Side-chain replacements in a minibinder against a psyllid OTU protein

A phenylalanine on a target helix, with an isoleucine nearby and acidic residues to either side, marked this site on the OTU domain-containing protein of Cacopsylla melanoneura. The binder had 75 residues. All structures and binding effects here came from a computational model, and none was measured.

Target: MHVKIDDTNLNVERVPIKADGACLFNMLSMAMFGNESQSIVVRSRIVRHVVENYNDYSNFIIRSHYAAQDENNNNCIEREIRETPLSSDEYHELMMKPYTFGTFVELSVASKIFQRRVYVFEKSGLSLACLMKLGEPQWPMIIAMFSGDRTKGHFDMLKPVLSAVYKVLGSLSLK

Starting binder: MSEENKKEIRDALRLVGVYFNRNGVPEDPKPEKLFEVFFKLNEHGKKIKAGEEIDEEEALRYLKELKELYKEVTQ

Co-folded model of the target and the binder:
């Protein structure tokens, strides 16, 4: 399959990611370490950064991560606006649970703290459309595919077939 | 800055922040501009929370622009 990055078409292949509530962190572990086994460490690093900088992130934090999906997603948004934002302690407690979904907030933090250029694509009919670009253009790439409901979607990794692979697989220490 | 204006800034930042958490930022001029204005207003919001002085006229201009862009993106 093909994606367009900075006016260049790249051939990519889909790398399936375990479809559990941790798929964002599973995808990041795969991208940085070649397997999903570091998912918990990746989650912990991201959550720590959010907590340490909570004033930057609190407006993005959805209180209803654990709420049942109702039939009217717009009503959930209006409720979130009226409710008191999560405290940093509440955020930490919720997000350190193994299967709490990560959001675009956690992905943005990952791009920043791991210094990775992240592209997110979404299926649009028969093609892939760029949903977002994160981080600095010179940072090694991570390419993700987002699918499904925006509140409970799934992340898979996209791997370039061409020689730029070594920049994507650049070493990253999480010690 | 009046307490009403502080509340209005906080509510607008929350509305748009939650929107982006759920939808991401499409590669499209209007949502990208909304995201840019959001971050500019959020810098004022952080200062308000910290009790720091801000350029109130600038903050209110970003607030108005944020609201207008949000309507255009979500209509």
């Amino acid at each position: 399959m093909h994606v367009k990055i900075d006016d260049t078409n790249l051939n990519v292949e889909r790398v399936p990611i375990k479809a559990d509530g941790a798929c964002l962190f599973n995808m990041l572990s795969m991208a940085m370490f070649g397997n999903e086994s570091q998912s918990i460490v990746v989650r912990s690093r991201i959550v720590r950064h959010v907590v340490e900088n909570y004033n930057d992130y609190s407006n993005f934090i959805i209180r209803s991560h654990y709420a049942a999906q109702d039939e009217n997603n717009n009503n959930c948004i209006e409720r979130e606006i009226r409710e008191t934002p999560l405290s940093s302690d509440e955020y930490h407690e919720l997000m350190m649970k193994p299967y709490t979904f990560g959001t675009f907030v956690e992905l943005s933090v990952a791009s920043k703290i791991f210094q990775r250029r992240v592209y997110v694509f979404e299926k649009s009919g028969l093609s892939l459309a760029c949903l977002m670009k994160l981080g600095e253009p010179q940072w090694p790439m991570i390419i993700a595919m987002f699918s499904g409901d925006r509140t409970k979607g799934h992340f898979d990794m996209l791997k370039p077939v061409l020689s730029a692979v070594y920049k994507v697989l650049g070493s990253l220490s999480l010690k | 800055m009046s307490e009403e204006n502080k509340k209005e800034i906080r509510d607008a930042l929350r509305l748009v922040g939650v929107y982006f958490n759920r939808n991401g930022v499409p590669e499209d001029p209007k949502p990208e501009k909304l995201f840019e204005v959001f971050f500019k207003l959020n810098e004022h919001g952080k200062k308000i929370k910290a009790g720091e002085e801000i350029d109130e006229e600038e903050a209110l201009r970003y607030l108005k622009e944020l609201k207008e862009l949000y309507k255009e993106v979500t209509q």

At the start, the binder's first helix placed Arg14 by the target's Glu80 and Asn21 against its Phe60. A loop followed, then a second helix facing the target's Asp56, Asn59 and Phe60. Each mutant was compared with the parent sequence, meaning the best design up to that point.

1. L15K+N21Q was predicted to weaken binding. The binder's Leu15 had rested on the target's Ile81, while Asn21 hydrogen-bonded to Thr103 and the Phe60 backbone. The mutant could not be placed reliably. Glutamine's extra methylene may have overshot those partners, though neither replacement was tested alone.

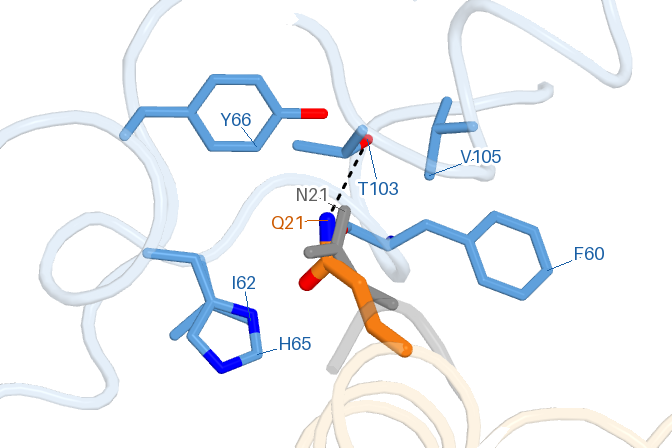
N21Q near the target's Phe60, Ile62 and Thr103, with the old side chain gray, the new one orange and target residues blue. These views use one predicted model apiece and draw its polar contacts as dashes; only those that persist from model to model count as bonds in the text.

2. With E27R+N42Q, the modelled interface improved greatly, and this became the parent sequence. In the binder's second helix, Gln42 kept the hydrogen bond to the target's Asn59 and added one to the Asp56 backbone, plausibly through its longer reach. In the loop, Arg27 gave up glutamate's salt bridge to the target's Lys133 and only grazed Cys130 and Leu131.

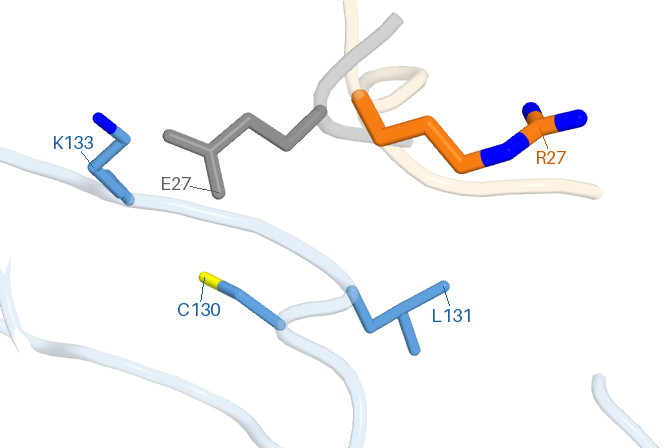
E27R beside the target's Cys130, Leu131 and Lys133.

3. F38L+K46R+K49R was computed to be highly unfavorable. On the binder's second helix, Phe38 had lain against the target's Phe60, Lys46 had paired with Asp56, and Lys49 had brushed Asn55. No dependable pose emerged. Charge was conserved, so the lost aromatic ring or the bulkier arginines were possible causes.

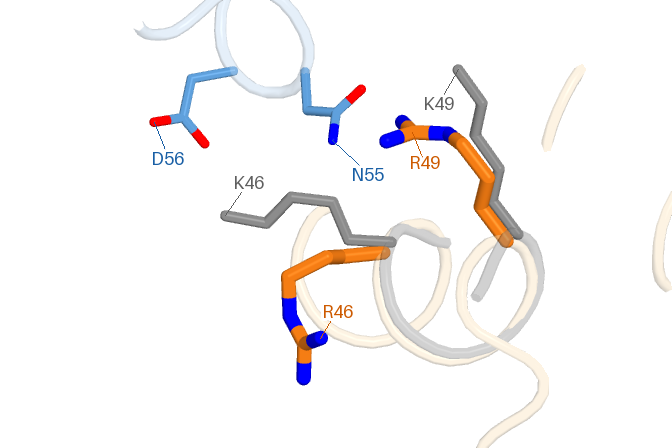
K46R and K49R, overlaid on the earlier pose, near the target's Asn55 and Asp56.

4. R14Y+L15W+R22I was predicted to be severely damaging. The binder's Arg14 had formed a salt bridge with the target's Glu80 and hydrogen bonds to the backbone of Ser58, Asn59, Ile61 and Glu80, a network tyrosine could hardly reproduce. Its neighbors Leu15 and Arg22 had touched the target's Ile81 and Ile62, respectively. The new arrangement remained uncertain.

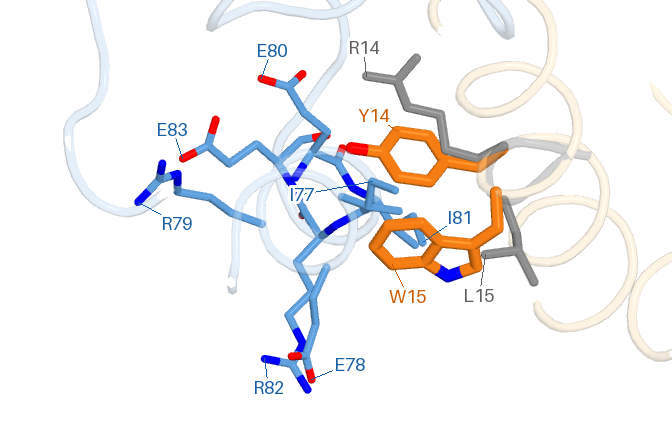
R14Y and L15W, overlaid on the earlier pose, near the target's Glu80 and Ile81.

5. Under N23M+Q42T, the modelled interface deteriorated sharply, leaving no trustworthy pose. The binder's Asn23 had bonded to the target's Arg150 through its backbone, which methionine could also offer. Suspicion therefore fell on Thr42, probably too short to bridge the target's Asp56 and Asn59.

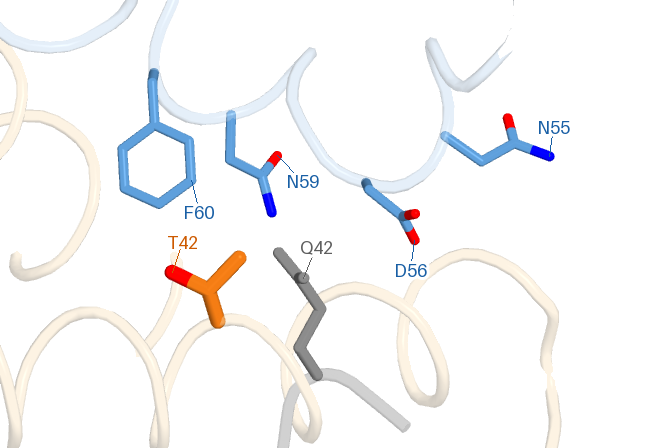
Q42T beside the target's Asp56 and Asn59.

6. R14H+L15Y+N21M was predicted to weaken binding drastically, and the binder's position was unresolved. Histidine lacked the reach of Arg14, methionine lacked the amide with which Asn21 bonded to the target's Phe60 backbone, and tyrosine added bulk by the target's Ile81. Any of these could have contributed.

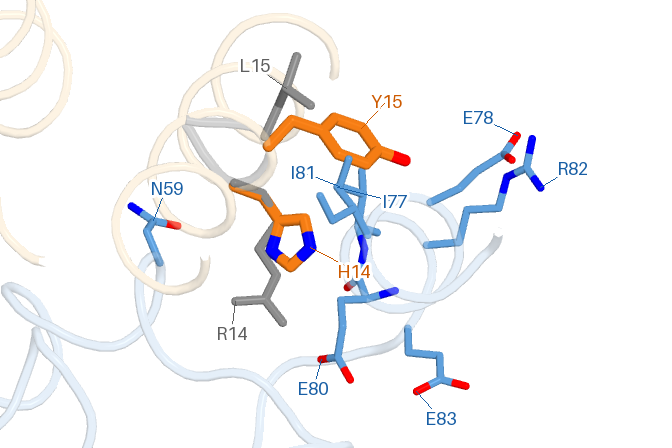
R14H and L15Y, overlaid on the earlier pose, near the target's Asn59, Glu80 and Ile81.

7. R22A+F35L was computed to be unfavorable. The binder's Arg22 had packed against the target's Ile62, whereas Ala22 met Ile77. On the second helix, Leu35 scarcely reached the target's Phe60, which Phe35 had contacted. Both smaller side chains presumably left less of the site covered.

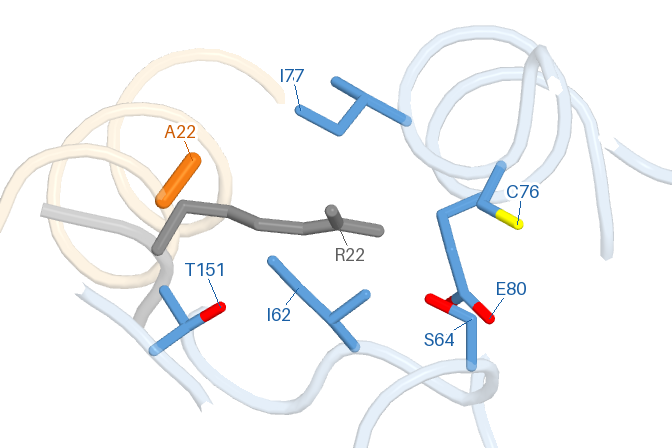
R22A amid the target's Ile62, Ile77 and Glu80.

8. L15K+R27P was predicted to be advantageous and became the parent sequence. The binder's Lys15 still leaned on the target's Ile81, as its hydrocarbon stem allowed. Pro27 settled against the target's Cys130, perhaps stiffening the loop, and Asn21 regained its hydrogen bond to Thr103. The lysine's presence here suggested that N21Q had been the liability in the first mutant.

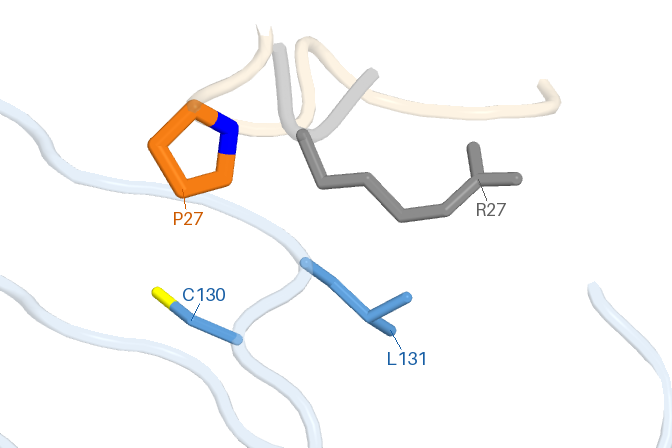
R27P beside the target's Cys130 and Leu131.

9. F35L+K49G left predicted binding essentially unchanged and was not kept. The binder lost the packing of Phe35 on the target's Phe60 and a hydrogen bond from Lys49 to Asn55. Both seemed dispensable, which pointed toward R22A as the cost in the seventh mutant.

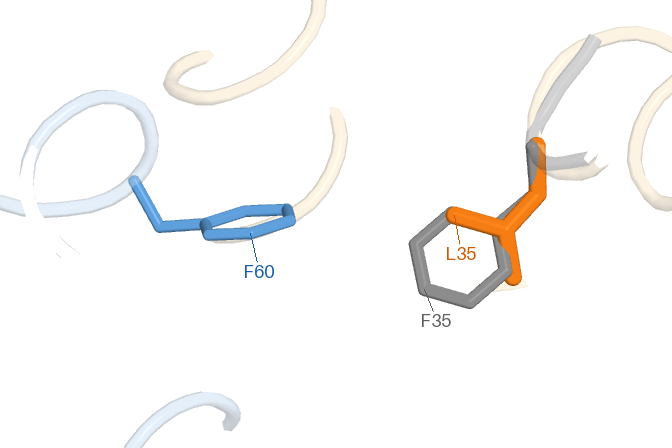
F35L near the target's Phe60.

10. For K46R+K49H, the computed effect was strongly unfavorable. The binder's Arg46 retained the salt bridge to the target's Asp56 but lost lysine's packing on Asn55, and His49 made no lasting contact. Since glycine had been tolerated at 49, arginine was the likelier cause, although the contacts hardly explained so large a decline.

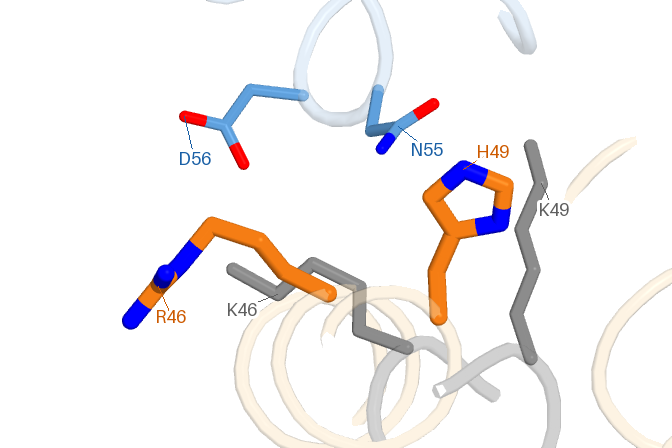
K46R and K49H near the target's Asn55 and Asp56.

11. V25I+D28N+F39Y was predicted to strengthen binding and became the parent sequence. The pose shifted. Where Val25 had skimmed the target's Leu131 to Lys133, the binder's Ile25 packed on Phe60, Val105 and Ser108, also bonding to Ser108 through its backbone. Asn28 hydrogen-bonded to the target's Glu136, which aspartate would tend to repel. Tyr39 lost touch with the target's Phe60, and Asn21 with Thr103, while Pro27 moved from Cys130 to Lys112 and Trp139. No single replacement could be credited.

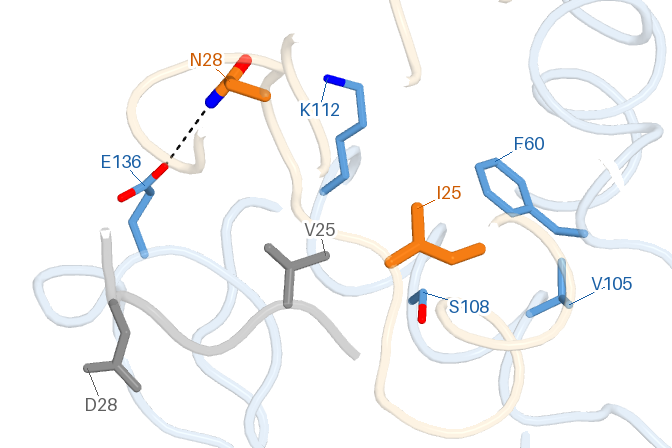
V25I and D28N, with the old binder overlaid on the new pose, near the target's Phe60, Val105, Ser108 and Glu136.

12. G17A+R22L+K46F was predicted to be very damaging, and no convincing complex formed. The binder's Arg22 and Lys46 had made salt bridges with the target's Glu80 and Asp56, impossible for their hydrophobic replacements. Alanine at 17 may also have crowded the target's Asn59 and Phe60, which glycine had just grazed.

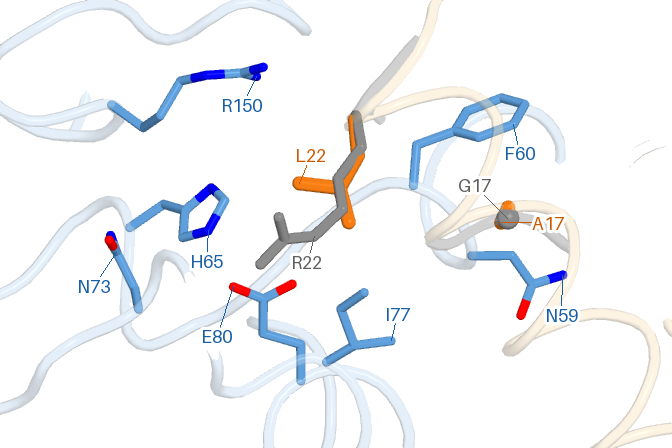
R22L and G17A, overlaid on the earlier pose, near the target's Asn59, Phe60 and Glu80.

13. The mutant N21D+K46R made the modelled interface deteriorate steeply, with no reliable pose. Aspartate could not donate a hydrogen bond, as the binder's Asn21 presumably had to the target's Phe60 backbone. Arginine opposite the target's Asp56 was already suspect, so the blame could not be divided.

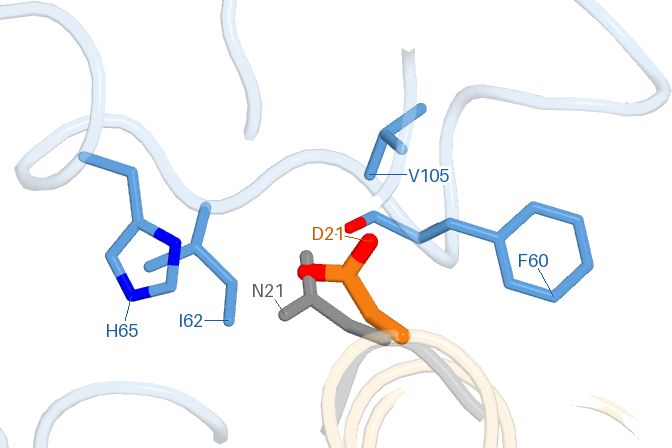
N21D, overlaid on the earlier pose, beside the target's Phe60 and Ile62.

14. K15L+P27D was predicted to weaken binding greatly. Leu15 touched the target's Ile81 just as lysine had. The binder's Pro27, however, had hydrogen-bonded through its backbone to the target's Lys112 and nestled against Gly135, Glu136 and Trp139, whereas Asp27 lay against Lys133. The binder's Ile25 also lost Val105 and its bond to Ser108, suggesting that proline had held the loop in place.

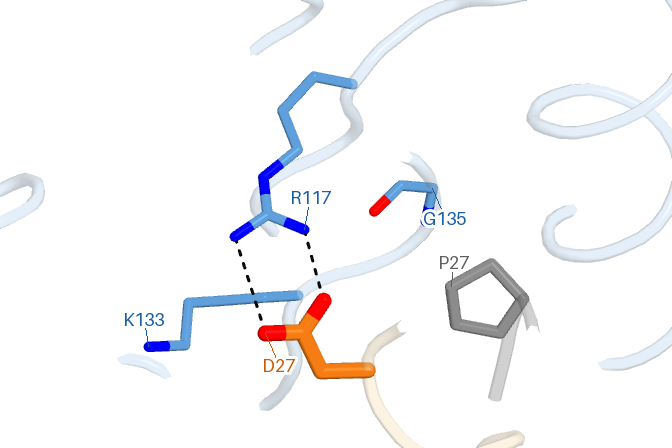
P27D, with the old binder overlaid on the new pose, near the target's Lys133 and Gly135.

15. N23S+K46R was computed to be markedly unfavorable, and its placement was uncertain. The binder's Asn23 had made only glancing contact with the target's Met132, whereas Lys46 had packed on Asn55 and paired with Asp56. Every mutant containing K46R had fared badly, which implicated it without isolating it.

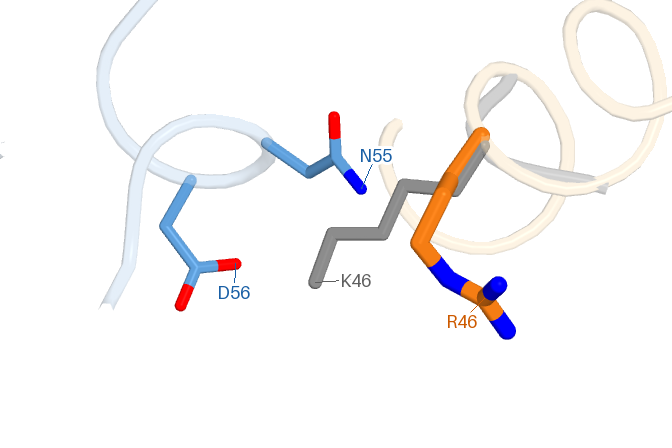
K46R, overlaid on the earlier pose, near the target's Asn55 and Asp56.

The best design was the eleventh mutant, differing from the start by L15K+V25I+E27P+D28N+F39Y+N42Q. Its interface was modelled with confidence, and its predicted binding was far stronger than the starting binder's.

Final binder: MSEENKKEIRDALRKVGVYFNRNGIPPNPKPEKLFEVFYKLQEHGKKIKAGEEIDEEEALRYLKELKELYKEVTQ

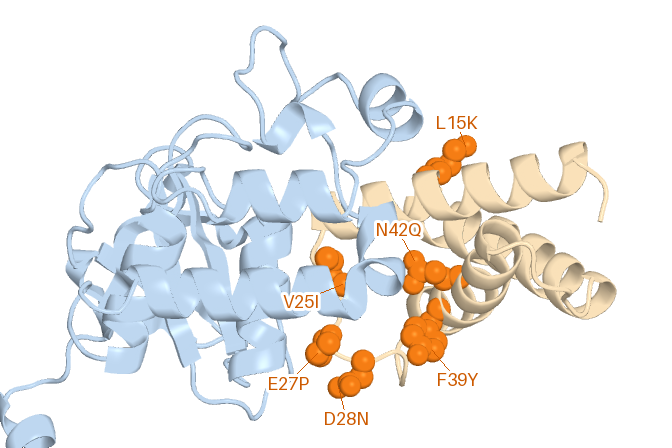
The final complex, with the target pale blue, the binder pale orange and side chains differing from the start as orange spheres.

The predictions favored a binder that surrounded the target's Phe60 with hydrophobic side chains, here Phe20, Ile25 and Phe38, and offered its backbone a short amide, Asn21. On the first helix, they favored Arg14 for bonding to the target's backbone and Arg22 opposite Glu80. On the second, they favored Gln42 spanning the target's Asp56 and Asn59, with Lys46 beside Asp56. In the loop, the preferred arrangement had Pro27 against the target's Lys112 and Trp139, and a neutral Asn28 facing Glu136. The binder's positions 35 and 49 appeared more forgiving. Although replacements were always tested in combination, the predictions argued against aromatic rings at binder positions 14 and 15, departing from Asn21 or Arg22, aspartate at 27, threonine at 42, and even the conservative exchange of Lys46 for arginine.